# Designing a minibinder against chloramphenicol phosphotransferase

The target is chloramphenicol phosphotransferase: MSAEFISAAPVVPSAYSDAAAPYAAPAAPERETSARGLIIFLNGTSSSGKTSIAQELLRILDDPFFHMPVDAFHAMRTGRELAPGDLPAVLRRTWMGYHRAVAGMAAAGNNVVVDHVLSEPWRLRDCLSLFRPMDVVLVGVHCPREELERRERDRGDRPLGLAARQLDQVHRHGVYDIECDTGRFTPAQCAQHLKEFLADRPLPTAFQRLWDVGPRG

The starting binder is: MRRLSKEELREKFERYVDYYKREYYPGGGDEFIAEVRRNFERQIDKIKNIRDLQMFIIREFFPSR

The predicted pose of the binder on its target:
Amino acid sequence: MSAEFISAAPVVPSAYSDAAAPYAAPAAPERETSARGLIIFLNGTSSSGKTSIAQELLRILDDPFFHMPVDAFHAMRTGRELAPGDLPAVLRRTWMGYHRAVAGMAAAGNNVVVDHVLSEPWRLRDCLSLFRPMDVVLVGVHCPREELERRERDRGDRPLGLAARQLDQVHRHGVYDIECDTGRFTPAQCAQHLKEFLADRPLPTAFQRLWDVGPRG
Amino acid sequence: MRRLSKEELREKFERYVDYYKREYYPGGGDEFIAEVRRNFERQIDKIKNIRDLQMFIIREFFPSR
């Protein structure tokens, strides 16, 4: 069940009217109504190593986390052929739904690792409107262009040059809580650095800075 | 999800390309479209089904997405 209060939805009291008089809606747990899950937000191009870092984080973090890759949401879509004119809108709504699902998981107290590509400015703006700034650790996942191109050729399931085209946009917002470089460090090393960072997070968070300072200049 | 033959993939690919060329590159874009076709042929063995094809097409025409 969704938390009694979700930032994008009205507060939903658990109480119901006369349905089965012995049944009372569960009272919100005192600490759980104020305890929200952490969002470790991995942002980087296709092939930058986000999924590998996410997998390592799930293995080493002390609390349980959900890996929520954007690709899983695209994989939920119908196997039916979509008309070319409909396809871009369906994809946009897939991303919008993904952001809202992440917000709902965190509001319910679930810790999540977001595995996303912020290659269009509206995606970051949508996330800023949905996530509490204190809930988010925004992670820049970097990889040198040449290495991205090599990984892309090796995996073969993405258009050649996709990562390079994303690179011009993905990091343009320029503000992160922590950054890592998978051209220099293994996914396990990156995950370990993130775990250490979580023990003593500096304030203000990247999301607070992005929200409070306004658009970057 | 049903695996598509290369013949089916090419047929569907060309319908998408024709639509997006007409919609977003009227009267132009020939070099770009030729490159999209070359990339498709280079990678067709990794495109298994309609969802893979649709994602490939979108990434070619709207790379920021």
């Amino acid at each position: 069940m969704s938390a009694e209060f979700i930032s994008a939805a009205p507060v939903v009291p658990s109480a119901y009217s006369d349905a089965a008089a012995p049944y009372a809606a569960p009272a919100a747990p005192e600490r759980e109504t104020s305890a929200r899950g952490l969002i470790i937000f991995l942002n980087g191009t296709s092939s930058s190593g986000k999924t590998s870092i996410a997998q390592e984080l799930l293995r080493i973090l002390d609390d349980p986390f959900f890996h929520m890759p954007v690709d899983a949401f695209h994989a939920m879509r119908t196997g039916r052929e979509l008309a070319p004119g409909d396809l871009p809108a369906v994809l946009r709504r897939t991303w919008m739904g993904y952001h809202r699902a992440v917000a709902g998981m965190a509001a319910a107290g679930n810790n999540v690792v977001v595995d996303h590509v912020l290659s269009e400015p509206w995606r970051l703006r949508d996330c800023l409107s949905l996530f509490r700034p204190m809930d988010v650790v925004l992670v820049g996942v970097h990889c040198p262009r040449e290495e991205l191109e090599r990984r892309e050729r090796d995996r073969g399931d993405r258009p050649l040059g996709l990562a390079a085209r994303q690179l011009d946009q993905v990091h343009r917002h320029g503000v992160y809580d922590i950054e890592c470089d998978t051209g220099r460090f293994t996914p396990a090393q990156c995950a370990q650095h993130l775990k250490e960072f979580l023990a003593d997070r500096p304030l203000p968070t990247a999301f607070q800075r992005l929200w409070d300072v306004g658009p970057r200049g | 999800m049903r695996r598509l033959s290369k013949e089916e993939l090419r047929e569907k690919f060309e319908r998408y390309v024709d639509y997006y060329k007409r919609e977003y590159y009227p009267g132009g874009g020939d070099e770009f479209i030729a490159e999209v076709r070359r990339n498709f042929e280079r990678q067709i063995d990794k495109i298994k089904n309609i969802r893979d094809l649709q994602m490939f097409i979108i990434r070619e025409f709207f790379p920021s997405r």

All structures and effects on binding here are computed predictions, not measurements.

## Helices 1 and 3 along the target surface

Q54L/E60M makes predicted binding stronger. On binder helix 3, Leu54 still touches target Leu82 but gives up the glutamine's hydrogen bond to that backbone and its contact with Leu87. Met60 lies against target Pro159 as the glutamate did, and an uncharged chain plausibly suits that ring better, though neither substitution is tested alone. This variant becomes the parent.

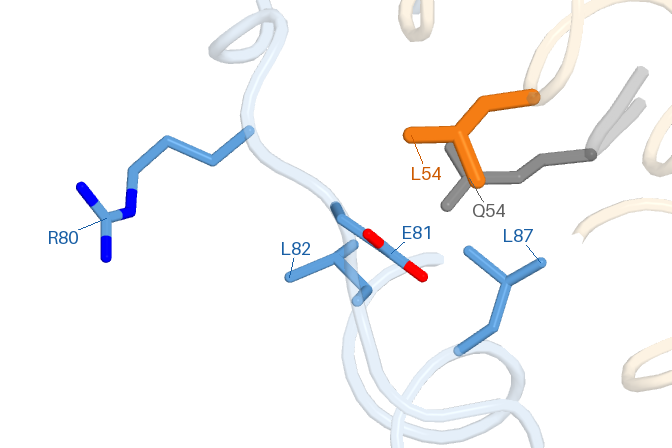
Q54L near target Arg80, Glu81, Leu82 and Leu87, with the old side chain gray, the new one orange and target residues blue. Dashes in these pictures mark polar contacts in a single prediction; the text follows the consensus of the predictions, so the two can differ.

With Y20K/R51L present, the binder's hold is expected to loosen. Tyr20 on helix 1 rests on target Pro84 and hydrogen-bonds to its backbone, while lysine finds no lasting partner. Position 51 on helix 3 only grazes the target, before and after. Either substitution could be responsible, and the parent stays.

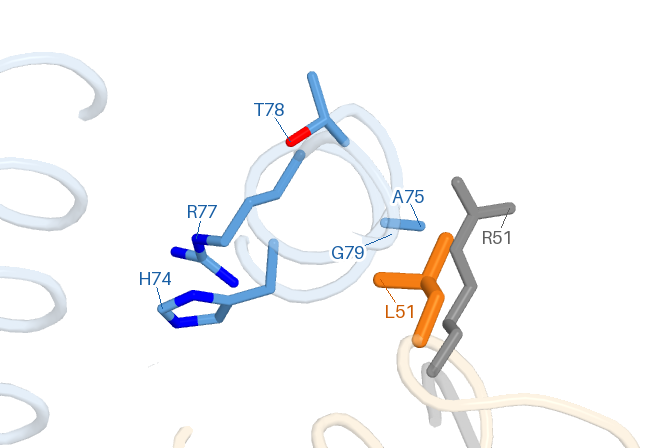
R51L beside target His74, Ala75, Arg77, Thr78 and Gly79.

Grafting Y20D/R42V onto the parent leaves its modelled grip about the same, and the pair is not kept. Asp20 also loses target Pro84, while position 42 on helix 2 makes no stable contact either way. Tyr20 therefore looks dispensable here, although new contacts, such as binder Phe32 with target Leu162, may compensate.

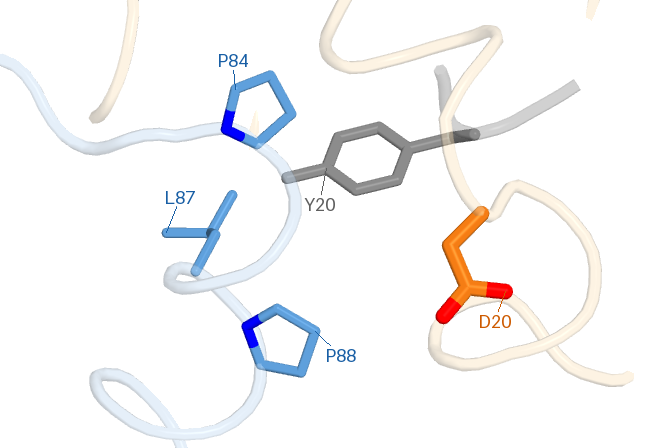
Y20D with target Pro84, Leu87 and Pro88.

## Helix 2 and the end of helix 3

The E35F/F62L variant is predicted to bind less tightly than the parent and is dropped. Phe35, like the glutamate, only brushes target Leu160. Leu62 keeps the phenylalanine's contacts with target Pro88 and Leu91 and adds Leu87, so the contacts do not explain the loss.

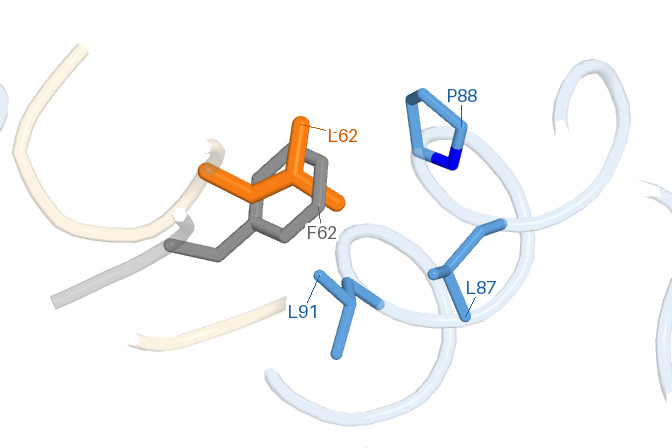
F62L against target Leu87, Pro88 and Leu91.

E35S strengthens computed binding and is carried forward. Where the glutamate hardly reached the target, serine sits against Pro159 and hydrogen-bonds to the Leu160 backbone. Binder Val36 also meets target Pro159, and binder Arg42 bonds to the backbone of target Gly156. A small polar residue seems to let helix 2 settle against this loop.

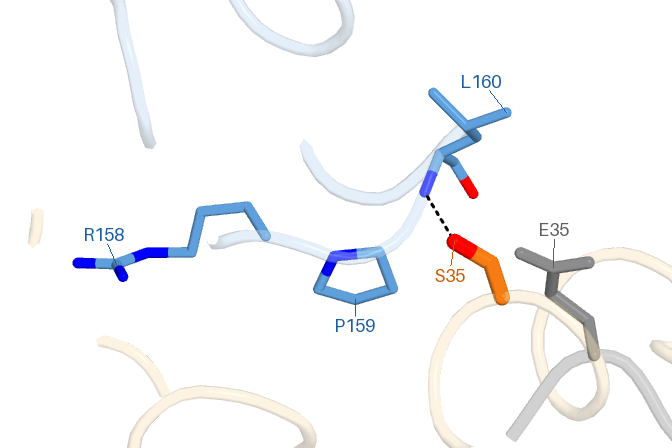
E35S beside target Arg158, Pro159 and Leu160.

Once P63G is present, the predicted hold tightens, giving a new parent. Just past helix 3, the proline's contact with target Leu162 gives way to a backbone hydrogen bond with Gln166, and the backbone of binder Ser64 reaches target Lys50. Glycine's flexibility probably allows a path for the tail that proline forbids.

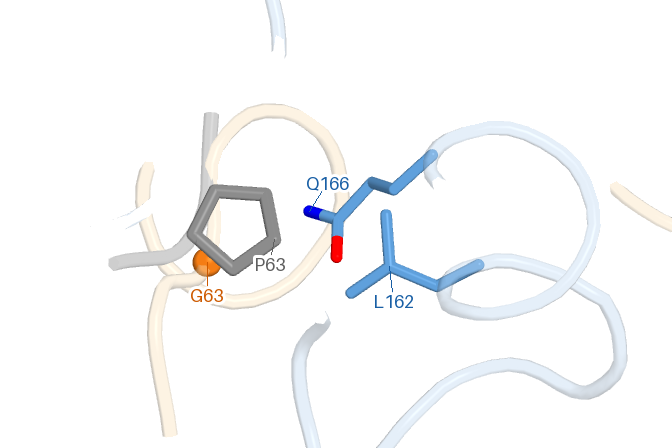
P63G with target Leu162 and Gln166.

## Around the target's Ala75 to Gly85 stretch

Adding Y19N/F61L loosens the modelled grip sharply, so the parent stands. On helix 1, Tyr19 covers target Pro84 and Gly85, whereas asparagine reaches only Pro84, and neighboring Tyr20 loses its hold on that proline. Binder Phe61 only skims target Leu162, and leucine has no consistent contact. The ring at 61 might support the binder's own fold, but the two effects cannot be separated.

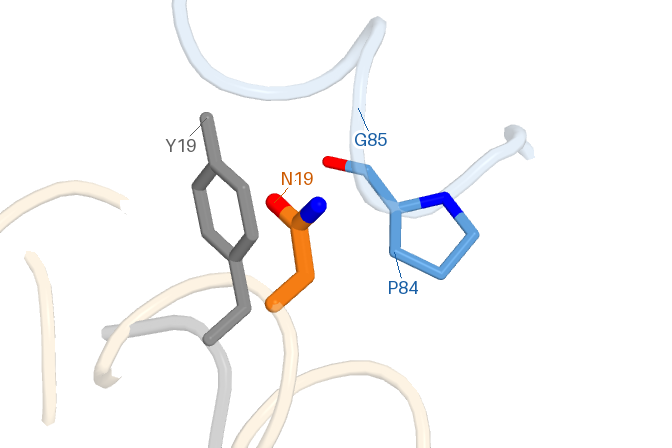
Y19N over target Pro84 and Gly85.

The R51Q complex is predicted to be less tight than the parent's, and arginine stays. Binder Arg51 hydrogen-bonds to the target backbone at Ala75 and Arg77, while glutamine bonds at Arg77 and Gly79. Binder Ile58 also leaves target His74, and binder Phe32 leaves target Gly161 and Leu162, suggesting that arginine's reach helps seat the whole binder.

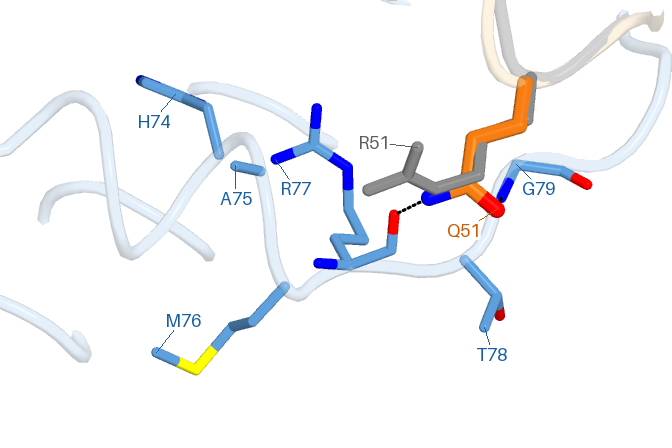
R51Q along target residues His74 to Gly79.

## The target's Pro159 loop and the binder's tail

Y16V/M60F makes predicted binding much weaker and is discarded. On helix 1, valine cannot make Tyr16's hydrogen bond to the backbone of target Leu82 and scarcely reaches Pro84. Phe60 stays on target Pro159 and gains a backbone bond to Arg165, but the binder shifts position. The lost anchor, the added bulk or both could be the cause.

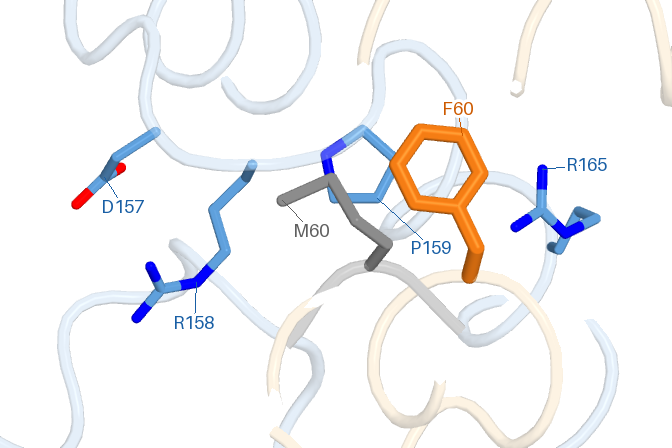
M60F with target Asp157, Arg158, Pro159 and Arg165.

With R65D in place, the computed hold is about unchanged, and the parent is retained. The binder's terminal Arg65 forms a salt bridge with target Asp71, while its backbone bonds to Ser46, Arg155 and Arg158. Aspartate puts a like charge near Asp71 but pairs with Arg158, and its backbone bonds to Ser47 and Arg155. In a pocket offering both charges, the trade appears to balance.

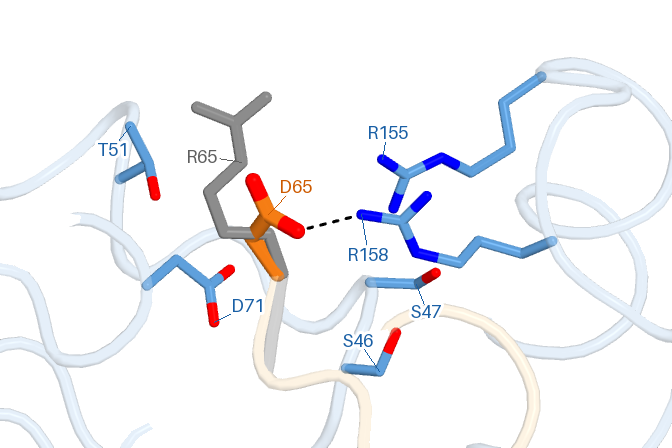
R65D among target Ser46, Ser47, Thr51, Asp71, Arg155 and Arg158.

Grafting S35F/M60W onto the parent greatly loosens its predicted grip, and neither is kept. Phe35 loses the serine's hydrogen bond and its contact with target Pro159, merely touching Leu160. Trp60 spreads over target Arg158 and Pro159, while binder Phe32 lets go of target Gly161 and Leu162. Two large rings may crowd this loop.

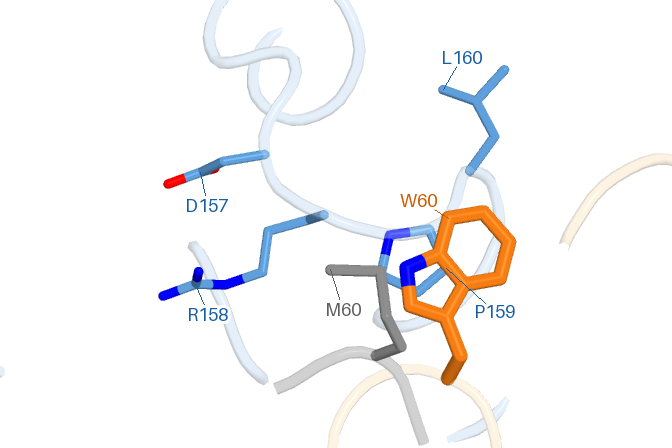
M60W against target Asp157, Arg158, Pro159 and Leu160.

The G29Y/R59K variant is modelled as binding far less tightly and is set aside. Lys59 on helix 3 remains near the positive charge of target Arg158 but loses the arginine's packing against it, perhaps because guanidinium groups can stack and an amine cannot. Binder position 29 has no lasting target contact either way, though replacing a loop glycine could strain the fold.

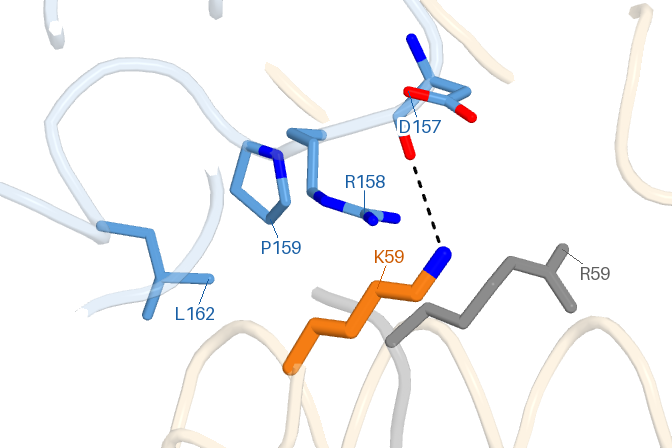
R59K near target Asp157, Arg158, Pro159 and Leu162.

M60H weakens predicted binding, so methionine stays. Histidine keeps target Pro159, adds Arg158 and hydrogen-bonds to the Asp157 backbone. However, binder Tyr25 loses target Arg165, and binder Phe32 loses target Gly161 and Leu162. The local gain seems to cost contacts elsewhere, much as in the Phe60 and Trp60 variants.

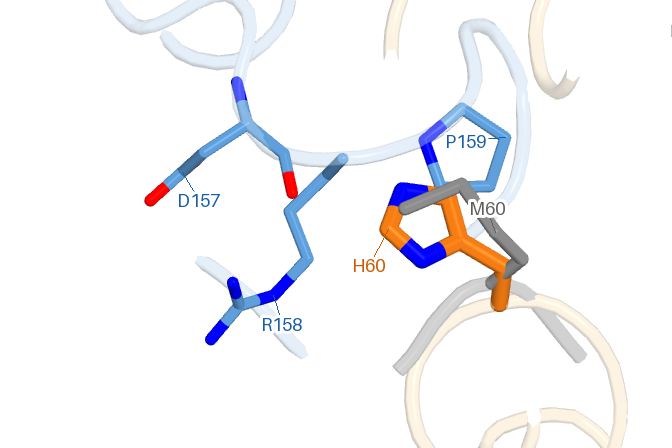
M60H beside target Asp157, Arg158 and Pro159.

## Around target Trp95 and Asp71

With F62I present, the hold is expected to loosen greatly, and phenylalanine is retained. Binder Phe62 spans target Leu91 and Trp95, while isoleucine keeps only Trp95 of that pair. Its backbone gains a bond to target Gln166, but binder Gly63 and Ser64 lose theirs to target Gln166 and Lys50. A shorter, branched side chain probably fills the patch poorly and redirects the tail.

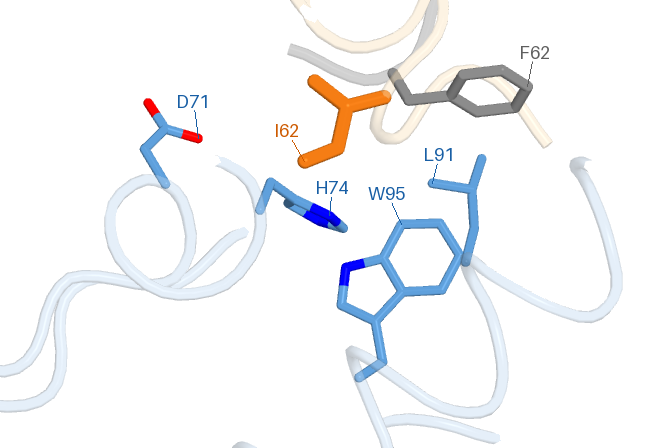
F62I with target Asp71, His74, Leu91 and Trp95.

Putting R65Y on the parent loosens its computed grip severely, and it is rejected. Tyrosine lies against target Trp95, abandoning the Asp71 salt bridge and the terminal backbone bonds, and the binder sits differently on the target. Since both arginine and aspartate are tolerated, a charged residue may be what keeps the terminus in its polar pocket.

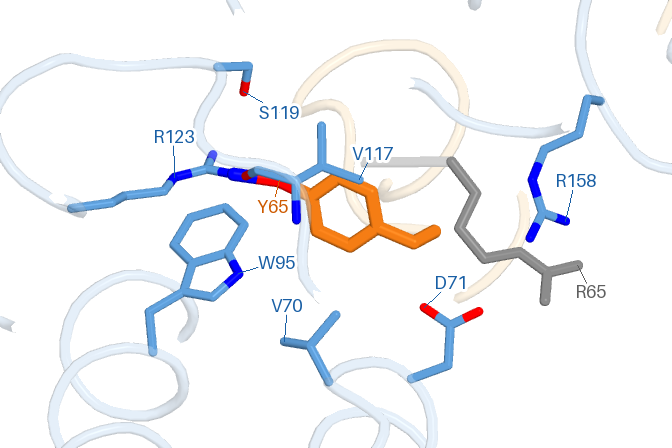
R65Y, with the old binder laid onto the new pose, near target Val70, Asp71, Trp95, Val117, Ser119, Arg123 and Arg158.

## The whole interface

The best design carries E35S/Q54L/E60M/P63G and is predicted to bind far better than the start, with a confidently modelled interface: MRRLSKEELREKFERYVDYYKREYYPGGGDEFIASVRRNFERQIDKIKNIRDLLMFIIRMFFGSR

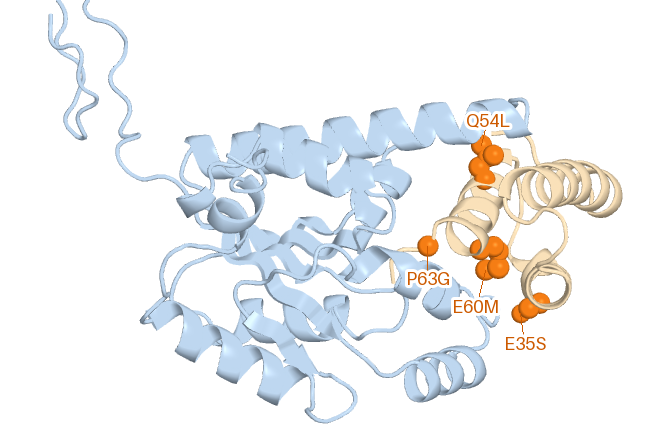
The final complex, with the target pale blue, the binder pale orange and the substituted side chains as orange spheres.

Around the target's Pro159 loop, the predictions favor a close fit from the binder: a small hydrogen-bonding residue at 35, flexible methionine at 60, and Phe32 left seated. They also favor phenylalanine at 62 for target Leu91 and Trp95, glycine at 63, a charged residue at 65, and arginine at 51 to reach the target backbone.

On helix 1, Lys12 and Arg15 pair with target Glu81, though neither is varied. Binder Tyr16, Tyr19 and Arg59 look worth keeping, on the evidence of paired substitutions only. The predictions disfavor rings at 60 and probably 35, branched aliphatic residues at 62, and tyrosine at 65.